# Designing a minibinder against a DUF6593 domain

The binder covers a protruding loop rich in hydrophobic side chains, along with a pair of lysines on nearby strands. This surface belongs to a DUF6593 domain-containing protein from the fungal family Fomitopsidaceae. All structures and outcomes here are model predictions, and none comes from an experiment.

Target sequence: MASQPEIISFTFSENNPCKTTITDAAGEVLYITYTETGKKVSTTRVFEGTSDTVVAEFQWSDIGLIINQVTLRGENKVAMHEWMRKSKLPFVDSASFKDDNERQYKWKGLSAGRALELYTKDDGYKQPIAGFHKPVLDKNASPPRKGPATLRLVPRADEIRELLVCSFLFLEIERRAKENGFGDSRSLMTGGQFAMIS

Starting binder, 79 residues: LKEEIRREAQELADEFPEFRDRILKFGEALIKAYPPNEDGFDELQDKYPGLLFKMSGHPEARKKFIAFVTKMMKKIMAQ

Predicted complex (target, then binder):
């Protein structure tokens, strides 16, 4: 009897990838995100656990020719296209990346209103190994309240946990900023007056 | 659909002979991506941006090529 894969759930304290705490099912803090806004560039940092260790840094710009950049664990800054490759094909809403073992992955669902799901080349990109679940109204709560947003995954995606979380955060921040346009992305950076990322 | 892709790729290649070979090769790659499959999409993604760049000095060809690709991808994705 092949066992059914366990579903692992990471919970977001806020439905704002620019400023949230990500916990596992036991309540242990896995990552904390914070975004420092600037006039020309805003910076989102992903901290490991409760430490000061930065596992990823995203630099966002709205001044045209400055390219959005990412830094992973003390490596040199790279352009987004070097780290994650978005499809340029019409009607294909995916972004591809590789892990340290050259295994290939695709996030699908970049279009507005869709939830991101992660796929791997292992099965020809047929079954998702992780997915974002928006807050859903808990009608049983008194009063009714939305539950937290979660990232749900199978153990295969947990093998690349840090890369999974960082790639999700990058894409989700970027696409929410685009969906809201300049000036309207402040709802994505709740908890203060954050500059728009576009 | 394969026949339509081939025909319209030929028409576009005839209109813009400077890009004939590239347009026809892209049309064949579109055919390989029908029915939808990720390997076919990977090949198209590898070719599409470079061809658009080569057409940057020829805006009319670029515009019509984008329209052709958009039309055919819409039909491919309708599966």
């Amino acid at each position: 009897m092949a066992s059914q894969p366990e579903i692992i759930s990471f919970t977001f304290s806020e439905n704002n990838p620019c400023k949230t705490t990500i916990t596992d099912a036991a309540g242990e803090v896995l990552y904390i995100t914070y975004t420092e806004t600037g006039k020309k560039v805003s910076t989102t940092r992903v901290f490991e656990g409760t430490s000061d260790t930065v596992v990823a840094e995203f630099q966002w710009s709205d001044i045209g020719l400055i390219i959005n950049q990412v830094t992973l664990r003390g490596e040199n800054k790279v352009a987004m296209h070097e780290w994650m490759r978005k499809s340029k094909l019409p009607f294909v809403d995916s972004a591809s990346f590789k892990d340290d073992n050259e295994r290939q992955y695709k996030w699908k669902g970049l279009s507005a209103g869709r939830a991101l799901e992660l796929y791997t080349k292992d099965d020809g990109y047929k079954q998702p190994i992780a997915g974002f679940h928006k807050p859903v109204l808990d009608k049983n709560a008194s009063p009714p309240r939305k539950g937290p947003a979660t990232l749900r995954l199978v153990p295969r995606a947990d093998e690349i946990r840090e890369l999974l979380v960082c790639s999700f955060l990058f894409l989700e921040i970027e696409r929410r900023a685009k969906e809201n346009g300049f000036g309207d992305s402040r709802s994505l950076m709740t908890g203060g007056q954050f500059a728009m990322i576009s | 659909l394969k026949e339509e892709i081939r025909r319209e790729a030929q028409e576009l290649a005839d209109e813009f002979p400077e890009f004939r070979d590239r347009i026809l090769k892209f049309g064949e790659a579109l055919i390989k991506a029908y029915p939808p499959n990720e390997d076919g999409f990977d090949e198209l993604q590898d070719k599409y941006p470079g061809l658009l760049f080569k057409m940057s000095g020829h805006p009319e060809a670029r515009k019509k090529f984008i329209a052709f690709v958009t039309k055919m991808m819409k039909k491919i994705m309708a599966q």

Binder helix 3 lies along the target loop from Ser87 to Val92, and its Glu38 and Asp42 reach the target's lysine pair, Lys106 and Lys108. Helix 4 covers the target's Pro90 and Phe91. Mutations are always in the binder. Each mutant is built on and compared with the baseline, the best design so far.

## Around target Ser87 and Lys88

Problem: What does p.Gln45Phe, in helix 3, do?

Solution: It is expected to hurt. Gln45 hydrogen-bonds to target Ser87 and to the backbone of Lys88, and rests against both residues. A phenyl ring cannot make those bonds, which may be why the mutant has no reliable modelled pose.

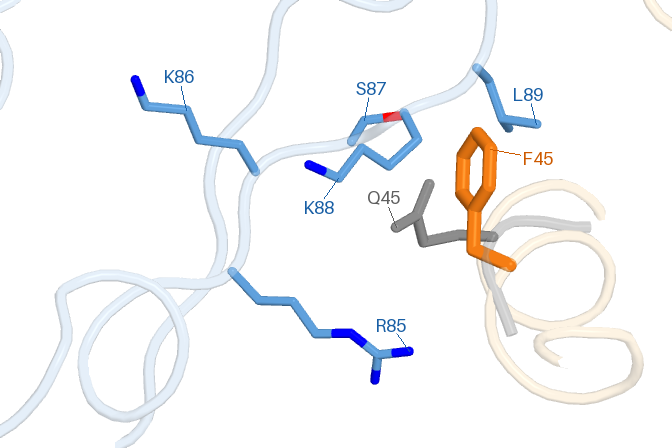
The p.Gln45Phe mutant laid onto the baseline pose near target Ser87 and Lys88, with the old side chain gray, the new one orange and target residues blue. In every panel, a dashed line is a polar contact in that particular model; only those that persist from model to model count as bonds in the text.

Problem: How does p.Gln45His/p.Tyr48Leu, both in helix 3, fare?

Solution: The pair is predicted to be damaging, and its placement is uncertain. Histidine's rigid ring may not reproduce the hydrogen bonds of Gln45, while leucine offers less surface than Tyr48, which lies against target Lys88 and Leu89. Either could be responsible.

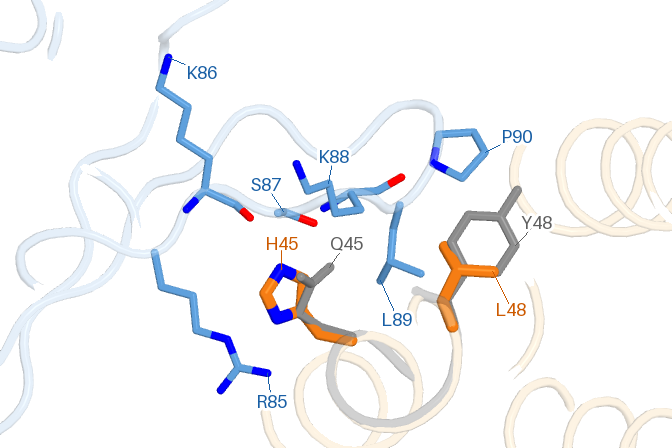
The p.Gln45His/p.Tyr48Leu mutant laid onto the baseline pose beside target Ser87, Lys88 and Leu89.

## The target's lysine pair and Leu89

Problem: What follows from p.Glu38Val/p.Lys74Met, in helices 3 and 4?

Solution: These mutations are expected to reduce affinity. Glu38 forms salt bridges with target Lys106 and Lys108 and touches Tyr125, while Lys74 leans on target Phe91. Valine cannot form salt bridges, a plausible cause, though the mutant docks too uncertainly to separate the changes.

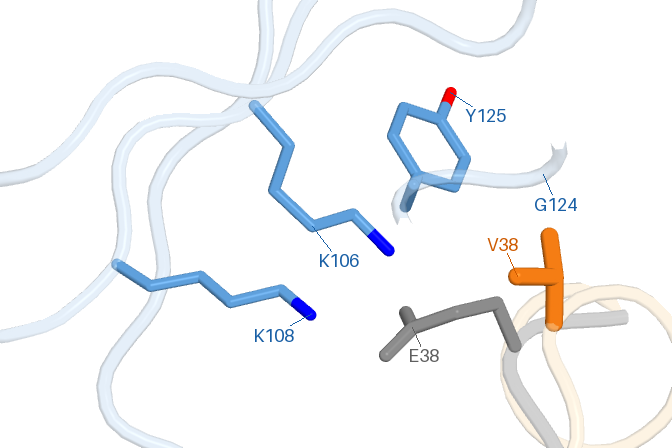
Position 38 in p.Glu38Val, with target Lys106, Lys108 and Tyr125.

Problem: What is the effect of p.Leu44Lys, in helix 3?

Solution: The model expects it to hurt. Leu44 makes a hydrophobic contact with target Leu89. Lysine would bring a charge to that greasy spot, and no dependable pose emerges.

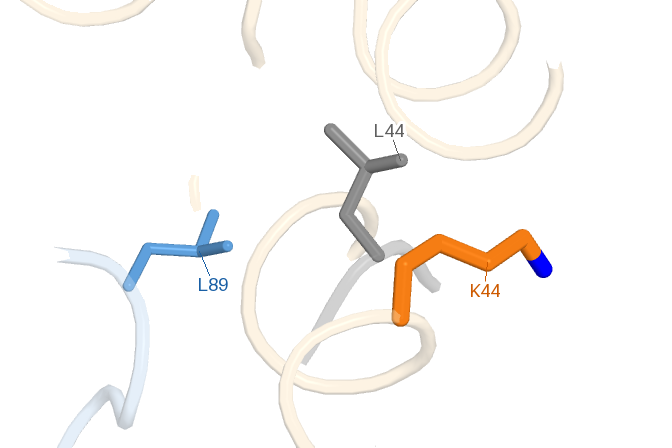
The p.Leu44Lys mutation beside target Leu89.

Problem: How does p.Glu38Gln/p.Met77Asp, in helices 3 and 4, compare?

Solution: It is predicted to be damaging, with no trustworthy pose. Glutamine keeps the shape of Glu38 but lacks the charge that attracts the target's lysines. Met77 only grazes target Phe91 and Val92, yet aspartate would put a charge near those nonpolar groups. Both changes may contribute.

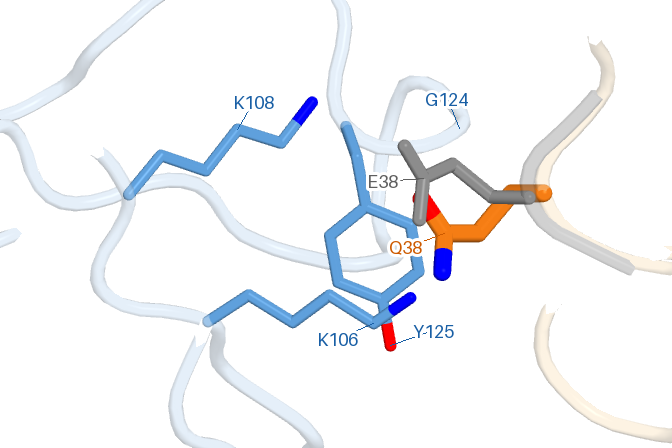
The p.Glu38Gln mutation laid onto the baseline pose near target Lys106, Lys108 and Tyr125.

Problem: What about p.Leu44Gln, in helix 3?

Solution: Affinity is expected to fall, and the binder again cannot be placed with confidence. Glutamine is uncharged, so together with the lysine mutant this suggests that target Leu89 needs a hydrophobic partner here.

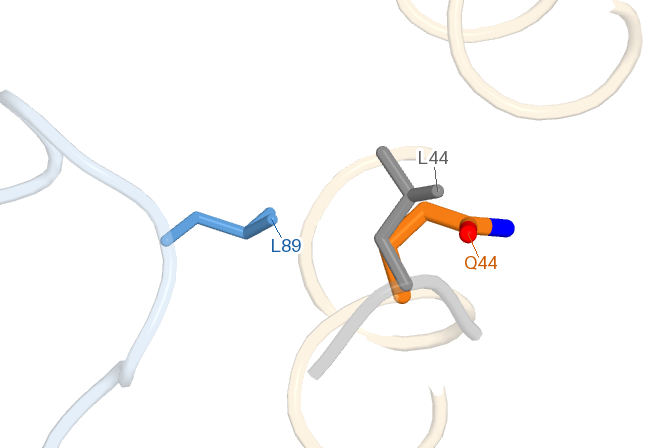
The p.Leu44Gln mutation beside target Leu89.

## Along the target loop from Ser87 to Val92

Problem: What does p.Gln45Glu/p.Thr70Lys, in helices 3 and 4, do?

Solution: It is predicted to be tolerated, scoring about level with the baseline, which stays unchanged. Glu45 keeps the hydrogen bonds to target Ser87 and the Lys88 backbone, while its packing shifts from Lys88 to Leu89. Lys70 retains threonine's contact with target Pro90 but loses Phe91. Preserving the hydrogen bonds may explain the neutral result, though opposing effects could also cancel.

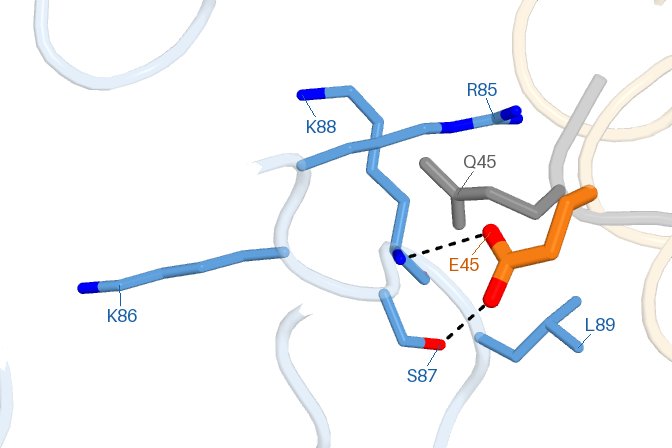
The p.Gln45Glu mutation with target Ser87, Lys88 and Leu89.

Problem: How does p.Phe41Tyr/p.Asp46Lys, both in helix 3, fare?

Solution: This mutant is expected to hurt, and its pose is unresolved. Phe41 sits against target Val92, where an added hydroxyl may be unwelcome. Asp46 has no lasting target contact, but reversing its charge could disfavor a lysine-rich surface. Neither effect is isolated.

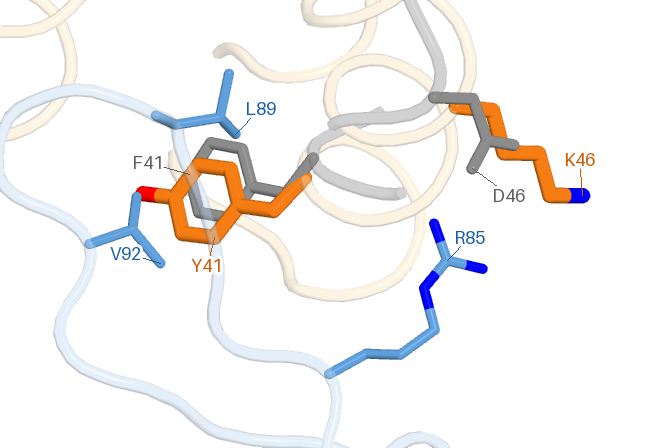
The p.Phe41Tyr/p.Asp46Lys mutant with target Arg85, Leu89 and Val92.

Problem: What is the effect of p.Gln45Asn, in helix 3?

Solution: It is expected to enhance affinity greatly, and it becomes the baseline. Asn45 keeps the hydrogen bonds to target Ser87 and the Lys88 backbone, and packs against Ser87 and Leu89 instead of Ser87 and Lys88. Binder Phe41 also gains contact with Leu89. Glu45 showed a similar packing shift without a net gain, so the benefit may come from the shorter amide letting the loop settle closer.

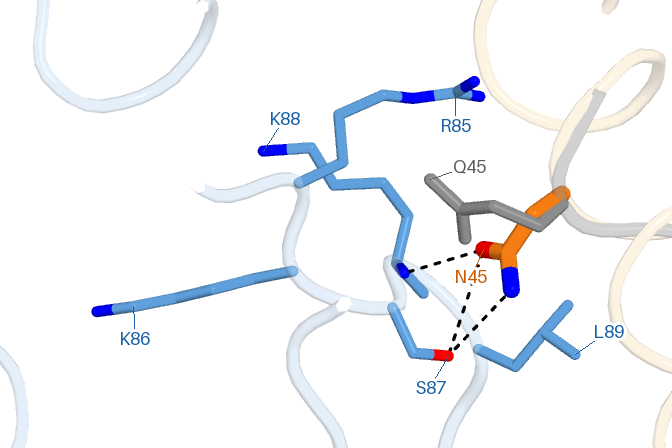
The p.Gln45Asn mutation with target Ser87, Lys88 and Leu89.

## The target's strands and hydrophobic loop residues

Problem: What follows from p.Glu38Asp/p.Pro49Val, both in helix 3?

Solution: The pair is predicted to be advantageous and is carried forward. Asp38 keeps the salt bridges to target Lys106 and Lys108 and the contact with Tyr125, though it no longer packs along the lysines. Val49 rests on target Lys88 as proline did. Binder Tyr48 gains target Pro90, while Asn45 loses its hydrogen bond to Ser87. A subtly better seating is possible, but neither mutation can be credited alone.

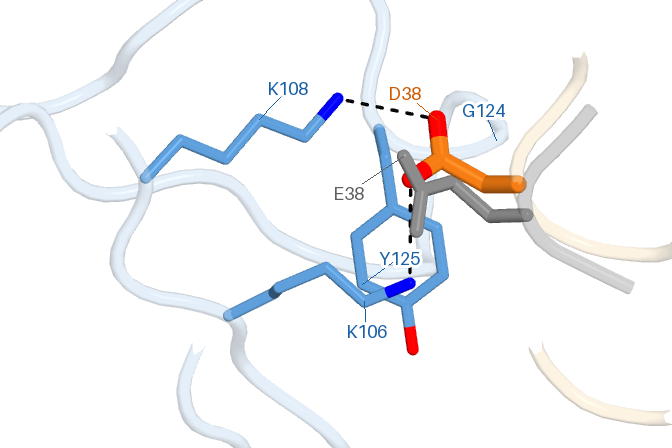
The p.Glu38Asp mutation with target Lys106, Lys108 and Tyr125.

Problem: What does p.Lys74Glu, in helix 4, do?

Solution: It is predicted to be tolerated, with no real change, and is not kept. Both side chains lie against target Phe91, so the contact probably relies on their carbon stems more than their charge.

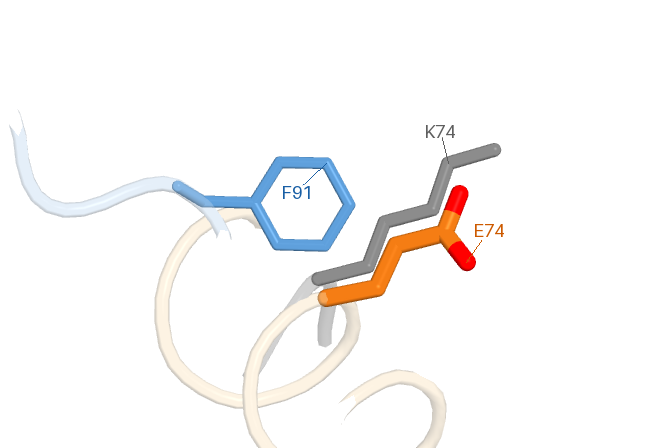
The p.Lys74Glu mutation beside target Phe91.

Problem: How does p.Phe41Leu/p.Gly50Ala, both in helix 3, compare?

Solution: It is expected to help, and both mutations join the baseline. Phe41 packs against target Leu89 and Val92, whereas Leu41 only brushes them, and binder Met77 now settles on Val92. Position 50 has no stable target contact before or after. Leucine may make room and alanine may steady the helix, but the contacts alone do not explain the gain.

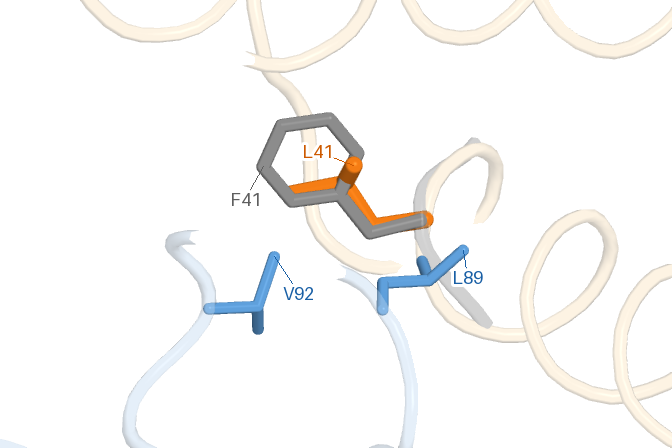
The p.Phe41Leu mutation with target Leu89 and Val92.

Problem: What about p.Tyr48Val/p.Met73Tyr, in helices 3 and 4?

Solution: The prediction is that it is severely damaging, leaving no credible pose. Tyr48 spans target Lys88, Leu89 and Pro90, and Met73 fits against Leu89 and Pro90. Valine probably covers too little of this surface, and a rigid ring at 73 may crowd it.

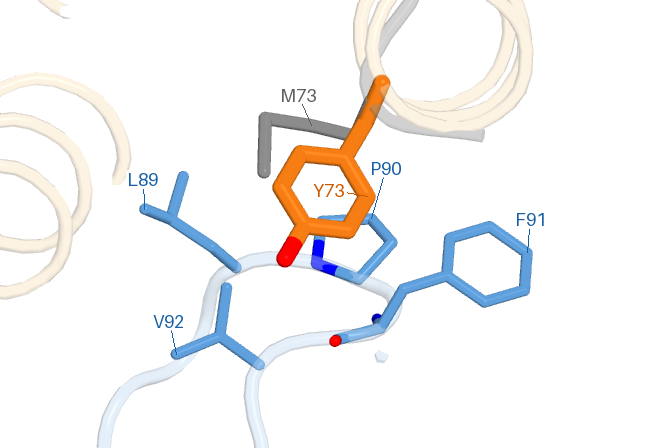
The p.Met73Tyr mutation laid onto the baseline pose near target Leu89, Pro90, Phe91 and Val92.

Problem: What is the effect of p.Asp38Glu/p.Tyr48Ser, both in helix 3?

Solution: A large drop in affinity is expected. Glu38 keeps the salt bridges and the Tyr125 contact, and adds packing on target Lys108. Ser48 scarcely reaches target Leu89 and gives up Lys88 and Pro90. Losing the ring is the likelier cause, although position 38 may contribute.

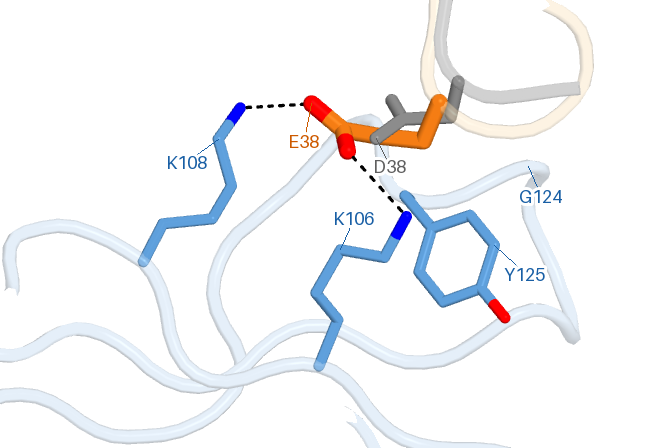
The p.Asp38Glu mutation with target Lys106, Lys108 and Tyr125.

Problem: How does p.Asp38Lys/p.Asn45Tyr, both in helix 3, fare?

Solution: It is expected to hurt badly, and no convincing pose is found. Lys38 would face the target's lysines with a like charge in place of salt bridges. Tyr45 would put a bulky ring where asparagine bonds to the Lys88 backbone. Either could disrupt the interface.

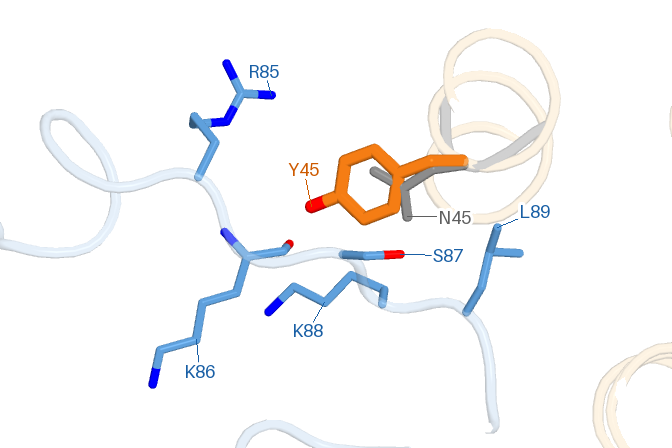
The p.Asn45Tyr mutation laid onto the baseline pose near target Ser87, Lys88 and Leu89.

## What the target asks of a binder

The best design carries p.Glu38Asp/p.Phe41Leu/p.Gln45Asn/p.Pro49Val/p.Gly50Ala. It is predicted to be far better than the start, with a confidently modelled interface.

Final sequence: LKEEIRREAQELADEFPEFRDRILKFGEALIKAYPPNDDGLDELNDKYVALLFKMSGHPEARKKFIAFVTKMMKKIMAQ

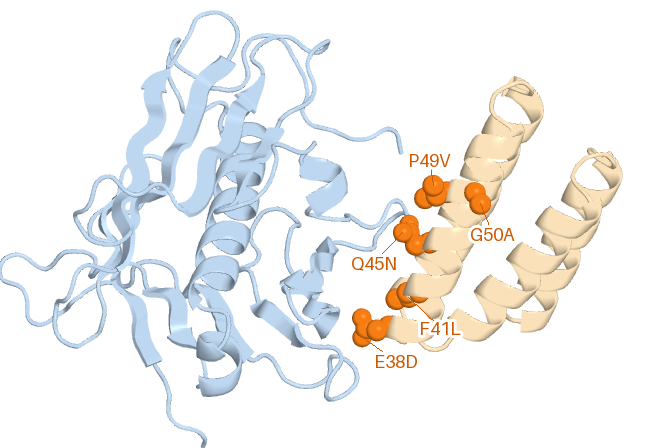
The final complex, with the target pale blue, the binder pale orange and side chains that differ from the start as orange spheres.

The predictions favor acidic binder residues facing the target's lysines, with Asp38 pairing with Lys106 and Lys108, and Asp42 with Lys106. At 45 they favor a small polar side chain, best asparagine, that bonds to the target's Lys88 backbone.

The rest of the interface is largely hydrophobic. Binder Leu44 meets target Leu89, Tyr48 spreads across Lys88 to Pro90, and Val49 rests on Lys88. In helix 4, Val69, Thr70, Met73, Lys74 and Met77 together cover target Leu89 to Val92, with either charge tolerated at 74.

The predictions argue against lysine or glutamine at 44 and against rings at 45. Removing the negative charge at 38 or shrinking Tyr48 also looks unfavorable, though that evidence comes only from double mutants.